# Nanobody variants against endoribonuclease YbeY

The target was endoribonuclease YbeY from the Patescibacteria group.

Target sequence: MIRYELNQSRLKGGRRVKEADVARTLKAVSEALRLRRDTEISVAFVSEKQMRAFNKEWRGKDTVTDVLSFGRLERAEKAERGEMAEILICYEQAKRQAEEMSHSVRDEILFLLVHGILHLSGYDHERPADAKRMFPLQTRILTRLGVDPRI

Starting nanobody, numbered sequentially rather than by an antibody scheme: QVQLVESGGGLVQAGGSLRLSCAASGSVLSIFAAGWYRQAPGKQRELVAAIFIAGNTKYADSVKGRFTISRGNAKNTVYLQMNSLSVEDTAVYYCAAIVLKKPPGGGDPTSEKYWGQGTQVTVSS

Predicted complex (target, then binder):
């Protein structure tokens, strides 16, 4: 089991995701990616203002986005020592996307978490060949979690 | 070219304090996430403390309450305050960080993980 921290102090109680759901999600994705047990993942919810600022600094885009991922995660065989990663989620953007896709905010948040971690492990979907590798894995993980893969 | 440079190590008596600094140099825009790791002779490298962009921190159980990781006022510096040191804290301490940098020759900023070369901390009884 990889190590993680969840910071959702900015969210009021009714908006908070269950820690058990996050733990189960991180367990499923870390097993699928064969991550080292000393991997450290931080998951944090940030405001729209913060997300816009981070997205501008990191991606050069002055817009709110749903998730930003920082770091790189390697398979245990290739990693010499524990890796660190940080996943930032904007609750308000996730909520808008969940409404547009007609599924729960909880499911959208778990989807974004899986999606963000796959990107840190070298998966991408910009090119069709990359999508052929990423989306089946993403779908398998999300299906195991009972989350709509929205592909 | 980005480098992480540790400083502040040295010899200290048990019960004493040290403050380690990690500074990123080169084409660095900011340090996103950072951690301090340590490696004692004959042991594997272990995470001591980490600080993340959102401000949350994580500590090894062995240092919790004694060590504090923090960011400097400049976006390119991270500190580790080490209090109540004991002989078991003797190790080479390494800074590792995810650094936002501007590539040589221009282009969009990139994020990469770097390691410092390490600084020795020796705690005498």
């Amino acid at each position: 089991m990889i190590r993680y921290e969840l910071n959702q102090s900015r969210l009021k109680g009714g908006r908070r995701v269950k820690e058990a759901d996050v733990a189960r999600t991180l367990k499923a994705v870390s097993e699928a990616l064969r991550l080292r047990r000393d991997t450290e993942i931080s998951v944090a919810f940030v405001s729209e203002k913060q997300m816009r600022a981070f997205n501008k600094e990191w991606r050069g885009k002055d817009t709110v986005t749903d998730v930003l991922s920082f770091g790189r995660l390697e398979r245990a065989e290739k990693a010499e020592r524990g890796e660190m990663a940080e996943i930032l989620i904007c609750y308000e953007q996730a909520k808008r996307q969940a409404e547009e896709m007609s599924h729960s905010v909880r499911d959208e948040i778990l989807f974004l978490l899986v999606h963000g971690i796959l990107h840190l492990s070298g998966y991408d979907h910009e090119r069709p060949a990359d999508a052929k590798r990423m989306f089946p894995l993403q779908t398998r993980i999300l299906t195991r979690l009972g989350v709509d893969p929205r592909i | 070219q980005v480098q992480l440079v540790e400083s502040g190590g040295g010899l200290v008596q048990a019960g004493g304090s040290l403050r380690l600094s990690c500074a990123a140099s080169g084409s660095v825009l900011s340090i996103f996430a950072a951690g301090w790791y340590r490696q004692a002779p004959g042991k594997q490298r272990e995470l001591v403390a980490a600080i993340f962009i959102a401000g949350n921190t994580k500590y090894a159980d062995s240092v919790k309450g004694r060590f504090t990781i923090s960011r400097g006022n400049a976006k390119n510096t991270v500190y580790l305050q080490m209090n109540s040191l004991s002989v078991e804290d003797t190790a080479v301490y390494y800074c590792a960080a995810i650094v936002l940098k501007k590539p040589p020759g221009g282009g969009d900023p990139t994020s990469e993980k770097y390691w410092g070369q390490g600084t020795q901390v020796t705690v005498s009884s």

All structures and effects on binding were computed, and none was tested experimentally.

## Round 1: F32→L

Here F32→L in CDR1 was examined, and predicted binding was essentially unaffected. Leucine lay against target W58 and F70 as phenylalanine had, suggesting that this contact did not require an aromatic ring. The starting design was retained.

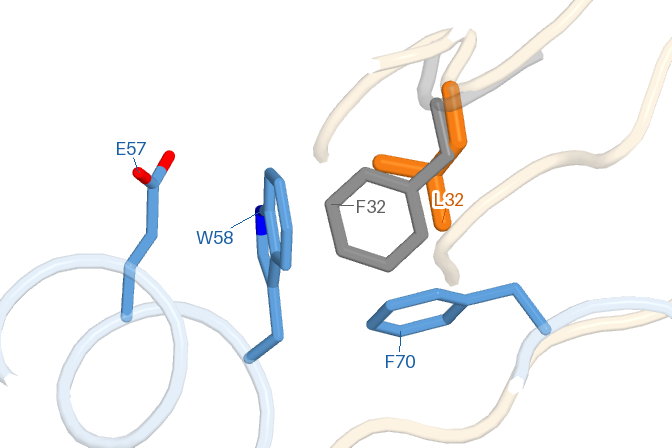
F32→L near target E57, W58 and F70, with the old side chain gray, the new one orange and target residues blue. The close-ups each come from a single predicted structure, whose polar contacts are dashed; only those that persist from model to model count as bonds in the text.

## Round 2: K58→R

For K58→R in CDR2, the prediction was better binding. Lysine had formed salt bridges with target E5 and E40. Arginine kept the E40 bridge and rested against target R3 despite their shared charge, while binder N56 gained a hydrogen bond to target N7. These new contacts may have outweighed the repulsion, and the mutation was carried forward.

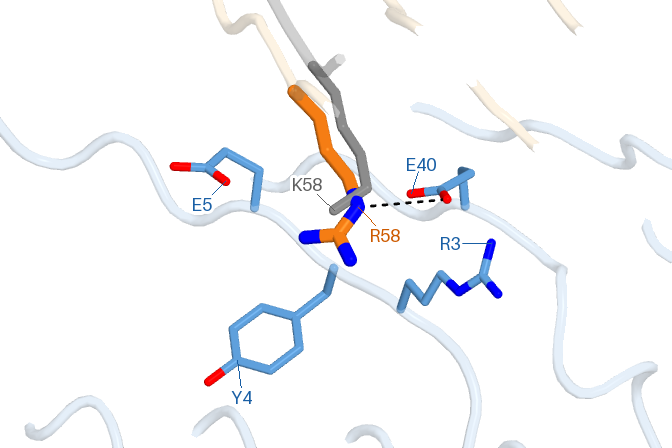
K58→R near target R3, E5 and E40.

## Round 3: N56→V

In this round, N56→V in CDR2 weakened predicted binding. Asparagine had hydrogen-bonded to target N7 and S42. Valine touched target E5 and N7, but its nonpolar side chain could replace neither bond, which probably explained the loss. N56 was kept.

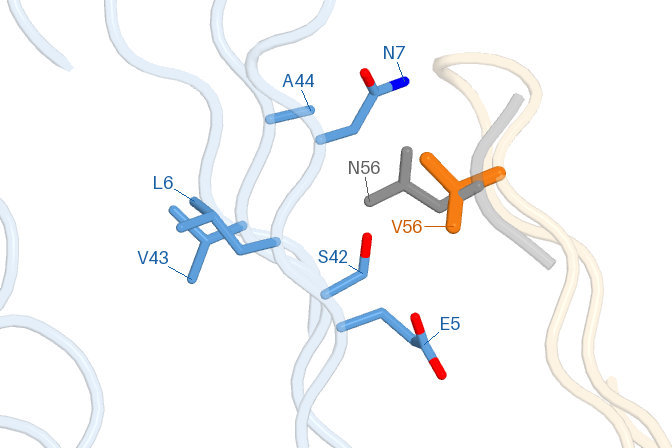
N56→V near target E5, N7 and S42.

## Round 4: N56→L + I98→S

With N56→L + I98→S, modeled binding appeared diminished. Leucine stayed against target N7 but, like valine, lacked the hydrogen bonds. In CDR3, isoleucine had packed against target G71 and M84, whereas the small, polar serine only grazed M84. Either loss could have been responsible, and neither mutation was kept.

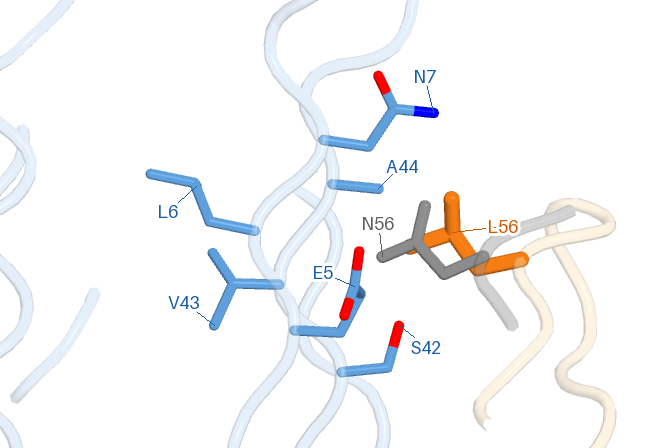
N56→L near target E5, N7 and S42.

## Round 5: I53→W + P109→Y

Here I53→W + P109→Y was examined, and predicted binding was enhanced. In CDR2, tryptophan gave up isoleucine's packing against target E86 but preserved the backbone hydrogen bond to it and the contacts with target F54 and L88. In CDR3, tyrosine reached target W58, where proline had made no lasting contact. Larger aromatic side chains plausibly covered more hydrophobic surface, although this round did not separate their contributions. Both were carried forward.

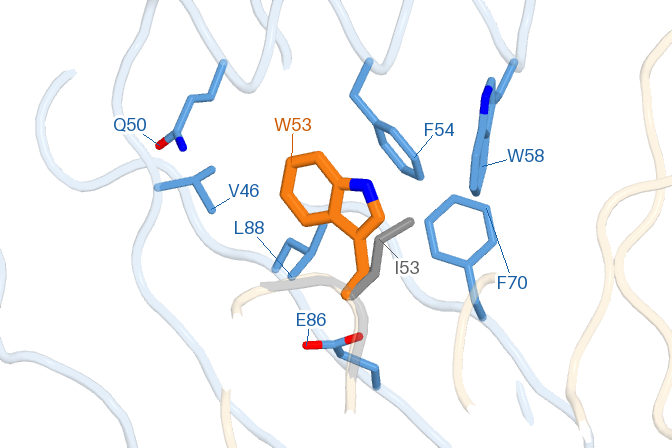
I53→W near target F54, W58, F70, E86 and L88.

## Round 6: R58→K + K113→D

For R58→K + K113→D, the prediction was worse binding. Lysine retained the salt bridge to target E40, but binder N56 lost its hydrogen bond to target N7. In CDR3, aspartate gave up a hydrogen bond to the backbone of target G82 and brought negative charge near target E83. Both mutations may have contributed, and the pair was discarded.

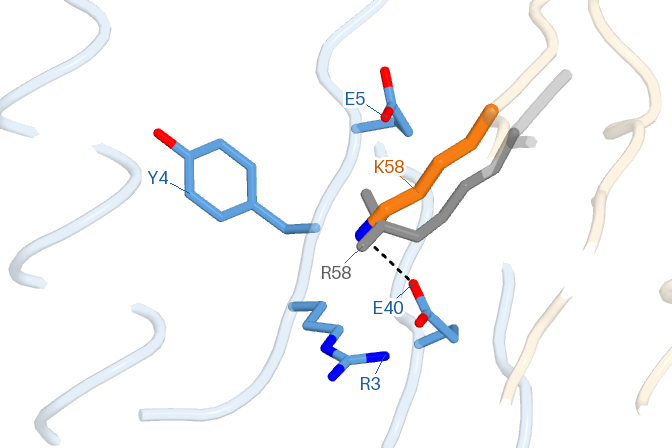
R58→K near target R3, E5 and E40.

## Round 7: A96→W

The mutation A96→W, at the base of CDR3, made predicted binding far weaker. Alanine had scarcely reached target M84. Tryptophan packed against it, as did binder Y37, while binder S111 lost its hydrogen bond to the backbone of target G71. These contacts did not explain so large a decline, though the bulky ring may have disturbed its neighbors. A96 was kept.

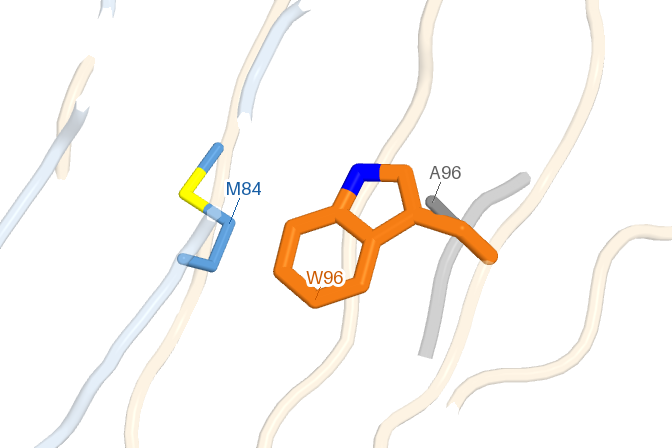
A96→W beside target M84.

## Round 8: A54→H

In the presence of A54→H in CDR2, modeled binding appeared greatly diminished. Histidine reached target V46, but alanine's backbone hydrogen bond to target E86 disappeared. Binder N56 also lost its bond to target S42 and its contact with target E5. The larger side chain probably displaced the loop and was rejected.

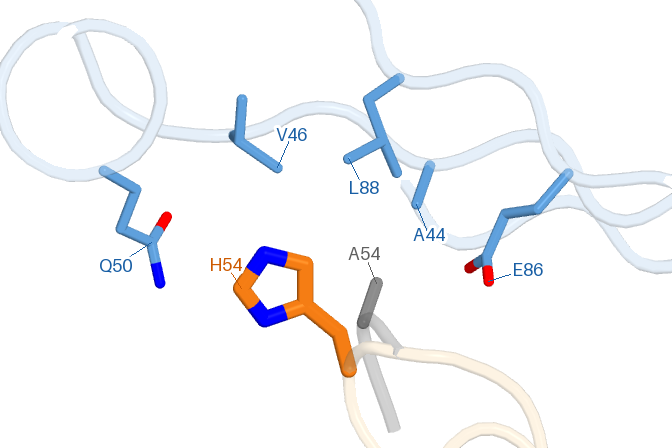
A54→H near target A44, V46 and E86.

## Round 9: S30→G + F32→L

Here S30→G + F32→L in CDR1 was examined, and predicted binding was enhanced. Glycine retained little of serine's contact with target W58. Leucine kept target F54 and F70 as partners and exchanged E86 for W58. Elsewhere, binder W53 reached target F70, and binder K75 formed a salt bridge with target E57.

The smaller residues may have let their neighbors settle closer. F32→L had been neutral in round 1, but before W53 was present, so glycine could not be given sole credit. This variant became the best design so far.

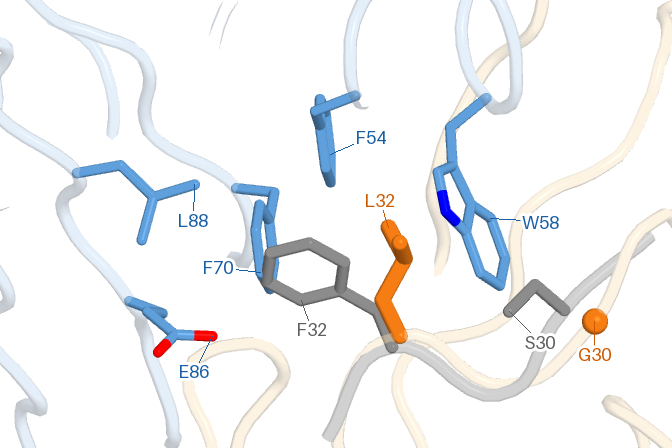
S30→G + F32→L near target F54, W58 and F70.

## Round 10: W53→I

For the reversion W53→I, the prediction was much worse binding. Tryptophan had spanned target F54, W58, F70 and L88. Isoleucine contacted target F54, F70 and E86 and kept the backbone hydrogen bond, but missed W58 and L88. Binder L32 and N56 also lost contact with target F54 and N7, respectively. This single mutation showed the value of W53, whose broad ring apparently suited the hydrophobic patch, and W53 was retained.

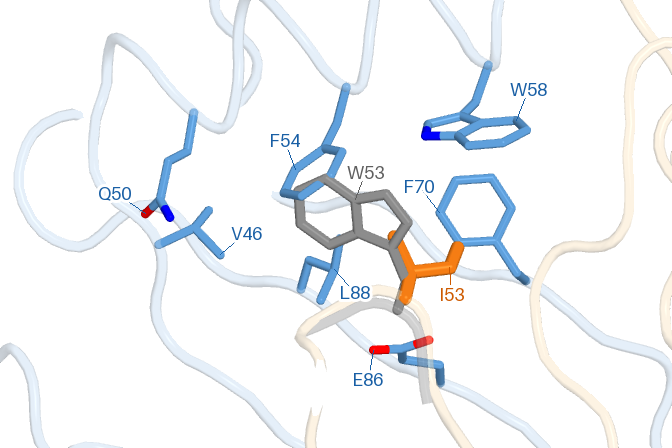
W53→I near target F54, W58, F70 and L88.

## Round 11: L29→Y + W53→V

Together, L29→Y + W53→V sharply lowered predicted affinity. In CDR1, tyrosine traded leucine's contact with target W58 for packing and a hydrogen bond with target E57. Valine no longer reached target W58, F70 or L88, and binder L32 lost target F54 and W58. Poorer hydrophobic coverage was a likely cause, although the two effects were not separated. Neither mutation was kept.

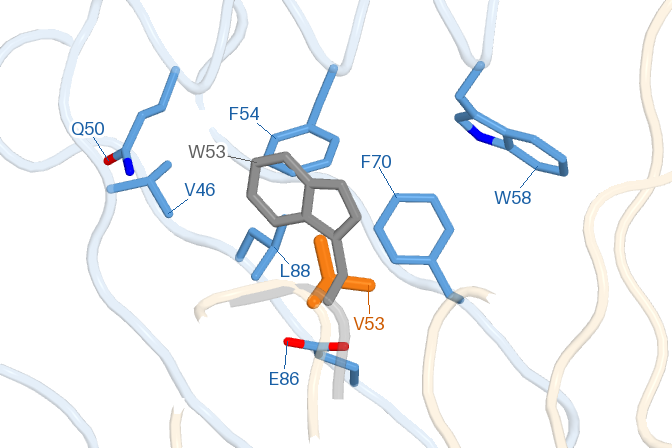
W53→V near target F54, W58, F70 and L88.

## Round 12: D108→P

In the presence of D108→P in CDR3, modeled binding appeared unaffected. Aspartate's salt bridge with target K61 was lost, and proline only brushed target W58. The bridge may have contributed little, as is common for charge pairs exposed to water. The best design so far, with D108, was retained.

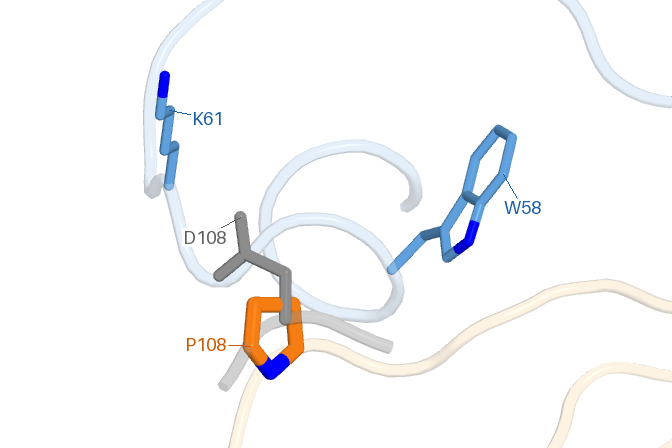
D108→P near target W58 and K61.

## Round 13: F52→H + W53→H

Here F52→H + W53→H in CDR2 was examined, and predicted binding was greatly diminished. Binder F52 had rested on target S42 and E86, with W53 covering the hydrophobic patch. The variant could not be placed reliably on the target, so its contacts were unknown. Smaller, more polar histidines may have failed to supply that packing, and both were rejected.

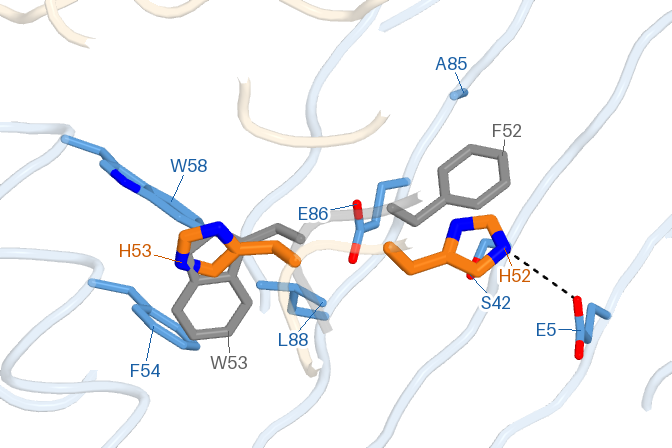
F52→H + W53→H with target S42, F54, W58, E86 and L88.

## Round 14: A34→Y

For A34→Y in CDR1, the prediction was worse binding. Neither side chain made more than marginal contact with target M84. Binder Y37 and Q44 gained contacts, but binder I98 lost target F70 and G71, and the salt bridge from binder K75 to target E57 broke. The added bulk seemed to act indirectly by shifting the interface. A34 was kept.

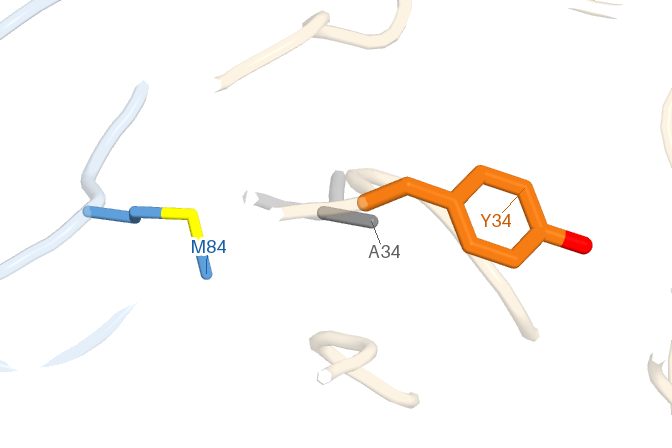
A34→Y beside target M84.

## Round 15: G30→S + W53→I

In this round, G30→S + W53→I reduced predicted affinity. Serine only skimmed target E57, much as glycine had skimmed target W58. Isoleucine lacked tryptophan's contact with target F70, and binder L32 again lost target F54. The decline was milder than with W53→I alone, hinting that the preference at position 30 depended on residue 53. The pair was discarded.

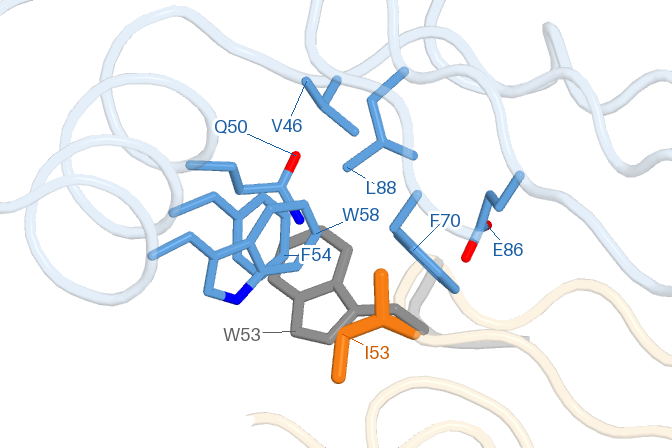
W53→I near target F54, W58, F70 and L88.

## Round 16: W53→I + R58→K

With W53→I + R58→K, modeled binding appeared greatly diminished. Isoleucine reached all of tryptophan's partners, and lysine lost contact with target R3 but kept the salt bridges to target E5 and E40. Binder L32 lost target F54, however, and binder N56 lost its hydrogen bond to target S42. The contacts only partly explained the drop; smaller side chains may have touched the same residues over less area. Neither reversion was kept.

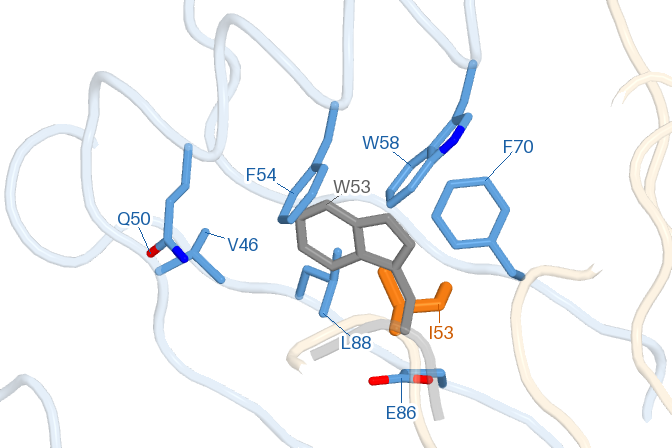
W53→I near target F54, W58, F70, E86 and L88.

## Round 17: L29→F + F52→M

Here L29→F + F52→M was examined, and predicted binding was much diminished. Like tyrosine earlier, phenylalanine at position 29 contacted target E57 instead of W58. Methionine kept target S42 and E86 and added M84 and A85, but binder L47 and N56 no longer packed against target E40 and N7, respectively. Losing either the W58 contact or the rigid ring at position 52 could have mattered. Both mutations were rejected.

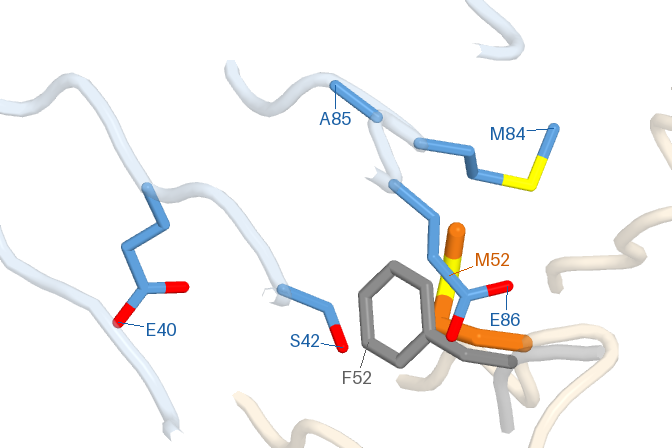
F52→M near target S42, M84, A85 and E86.

## Overall best design and target preferences

The best design came from round 9 and carried S30→G + F32→L + I53→W + K58→R + P109→Y. It had a confidently modeled interface and was predicted to bind far better than the starting design.

Final sequence: QVQLVESGGGLVQAGGSLRLSCAASGSVLGILAAGWYRQAPGKQRELVAAIFWAGNTRYADSVKGRFTISRGNAKNTVYLQMNSLSVEDTAVYYCAAIVLKKPPGGGDYTSEKYWGQGTQVTVSS

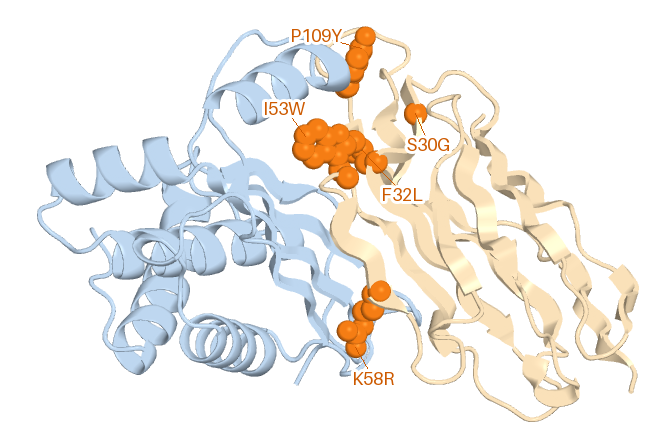
The final complex, with the target pale blue, the binder pale orange and side chains that differ from the start as orange spheres.

The predictions favored broad coverage of the hydrophobic patch formed by target F54, W58, F70 and L88. Tryptophan at binder position 53 had the clearest support, as every variant that replaced it fared worse. Binder L29, L32, I98 and Y109 added packing around this patch, and F52 lay on target S42 and E86. Their individual benefits, like that of G30, were not established.

For the polar contacts, the predictions favored a small residue at binder position 54 that preserved the backbone bond to target E86, asparagine at 56 for hydrogen bonds to target N7 and S42, and arginine over lysine at 58 beside target E5 and E40. They disfavored bulky replacements for binder A34, A54 and A96, aliphatic side chains at 56 and, less certainly, negative charge at 113 near target E83.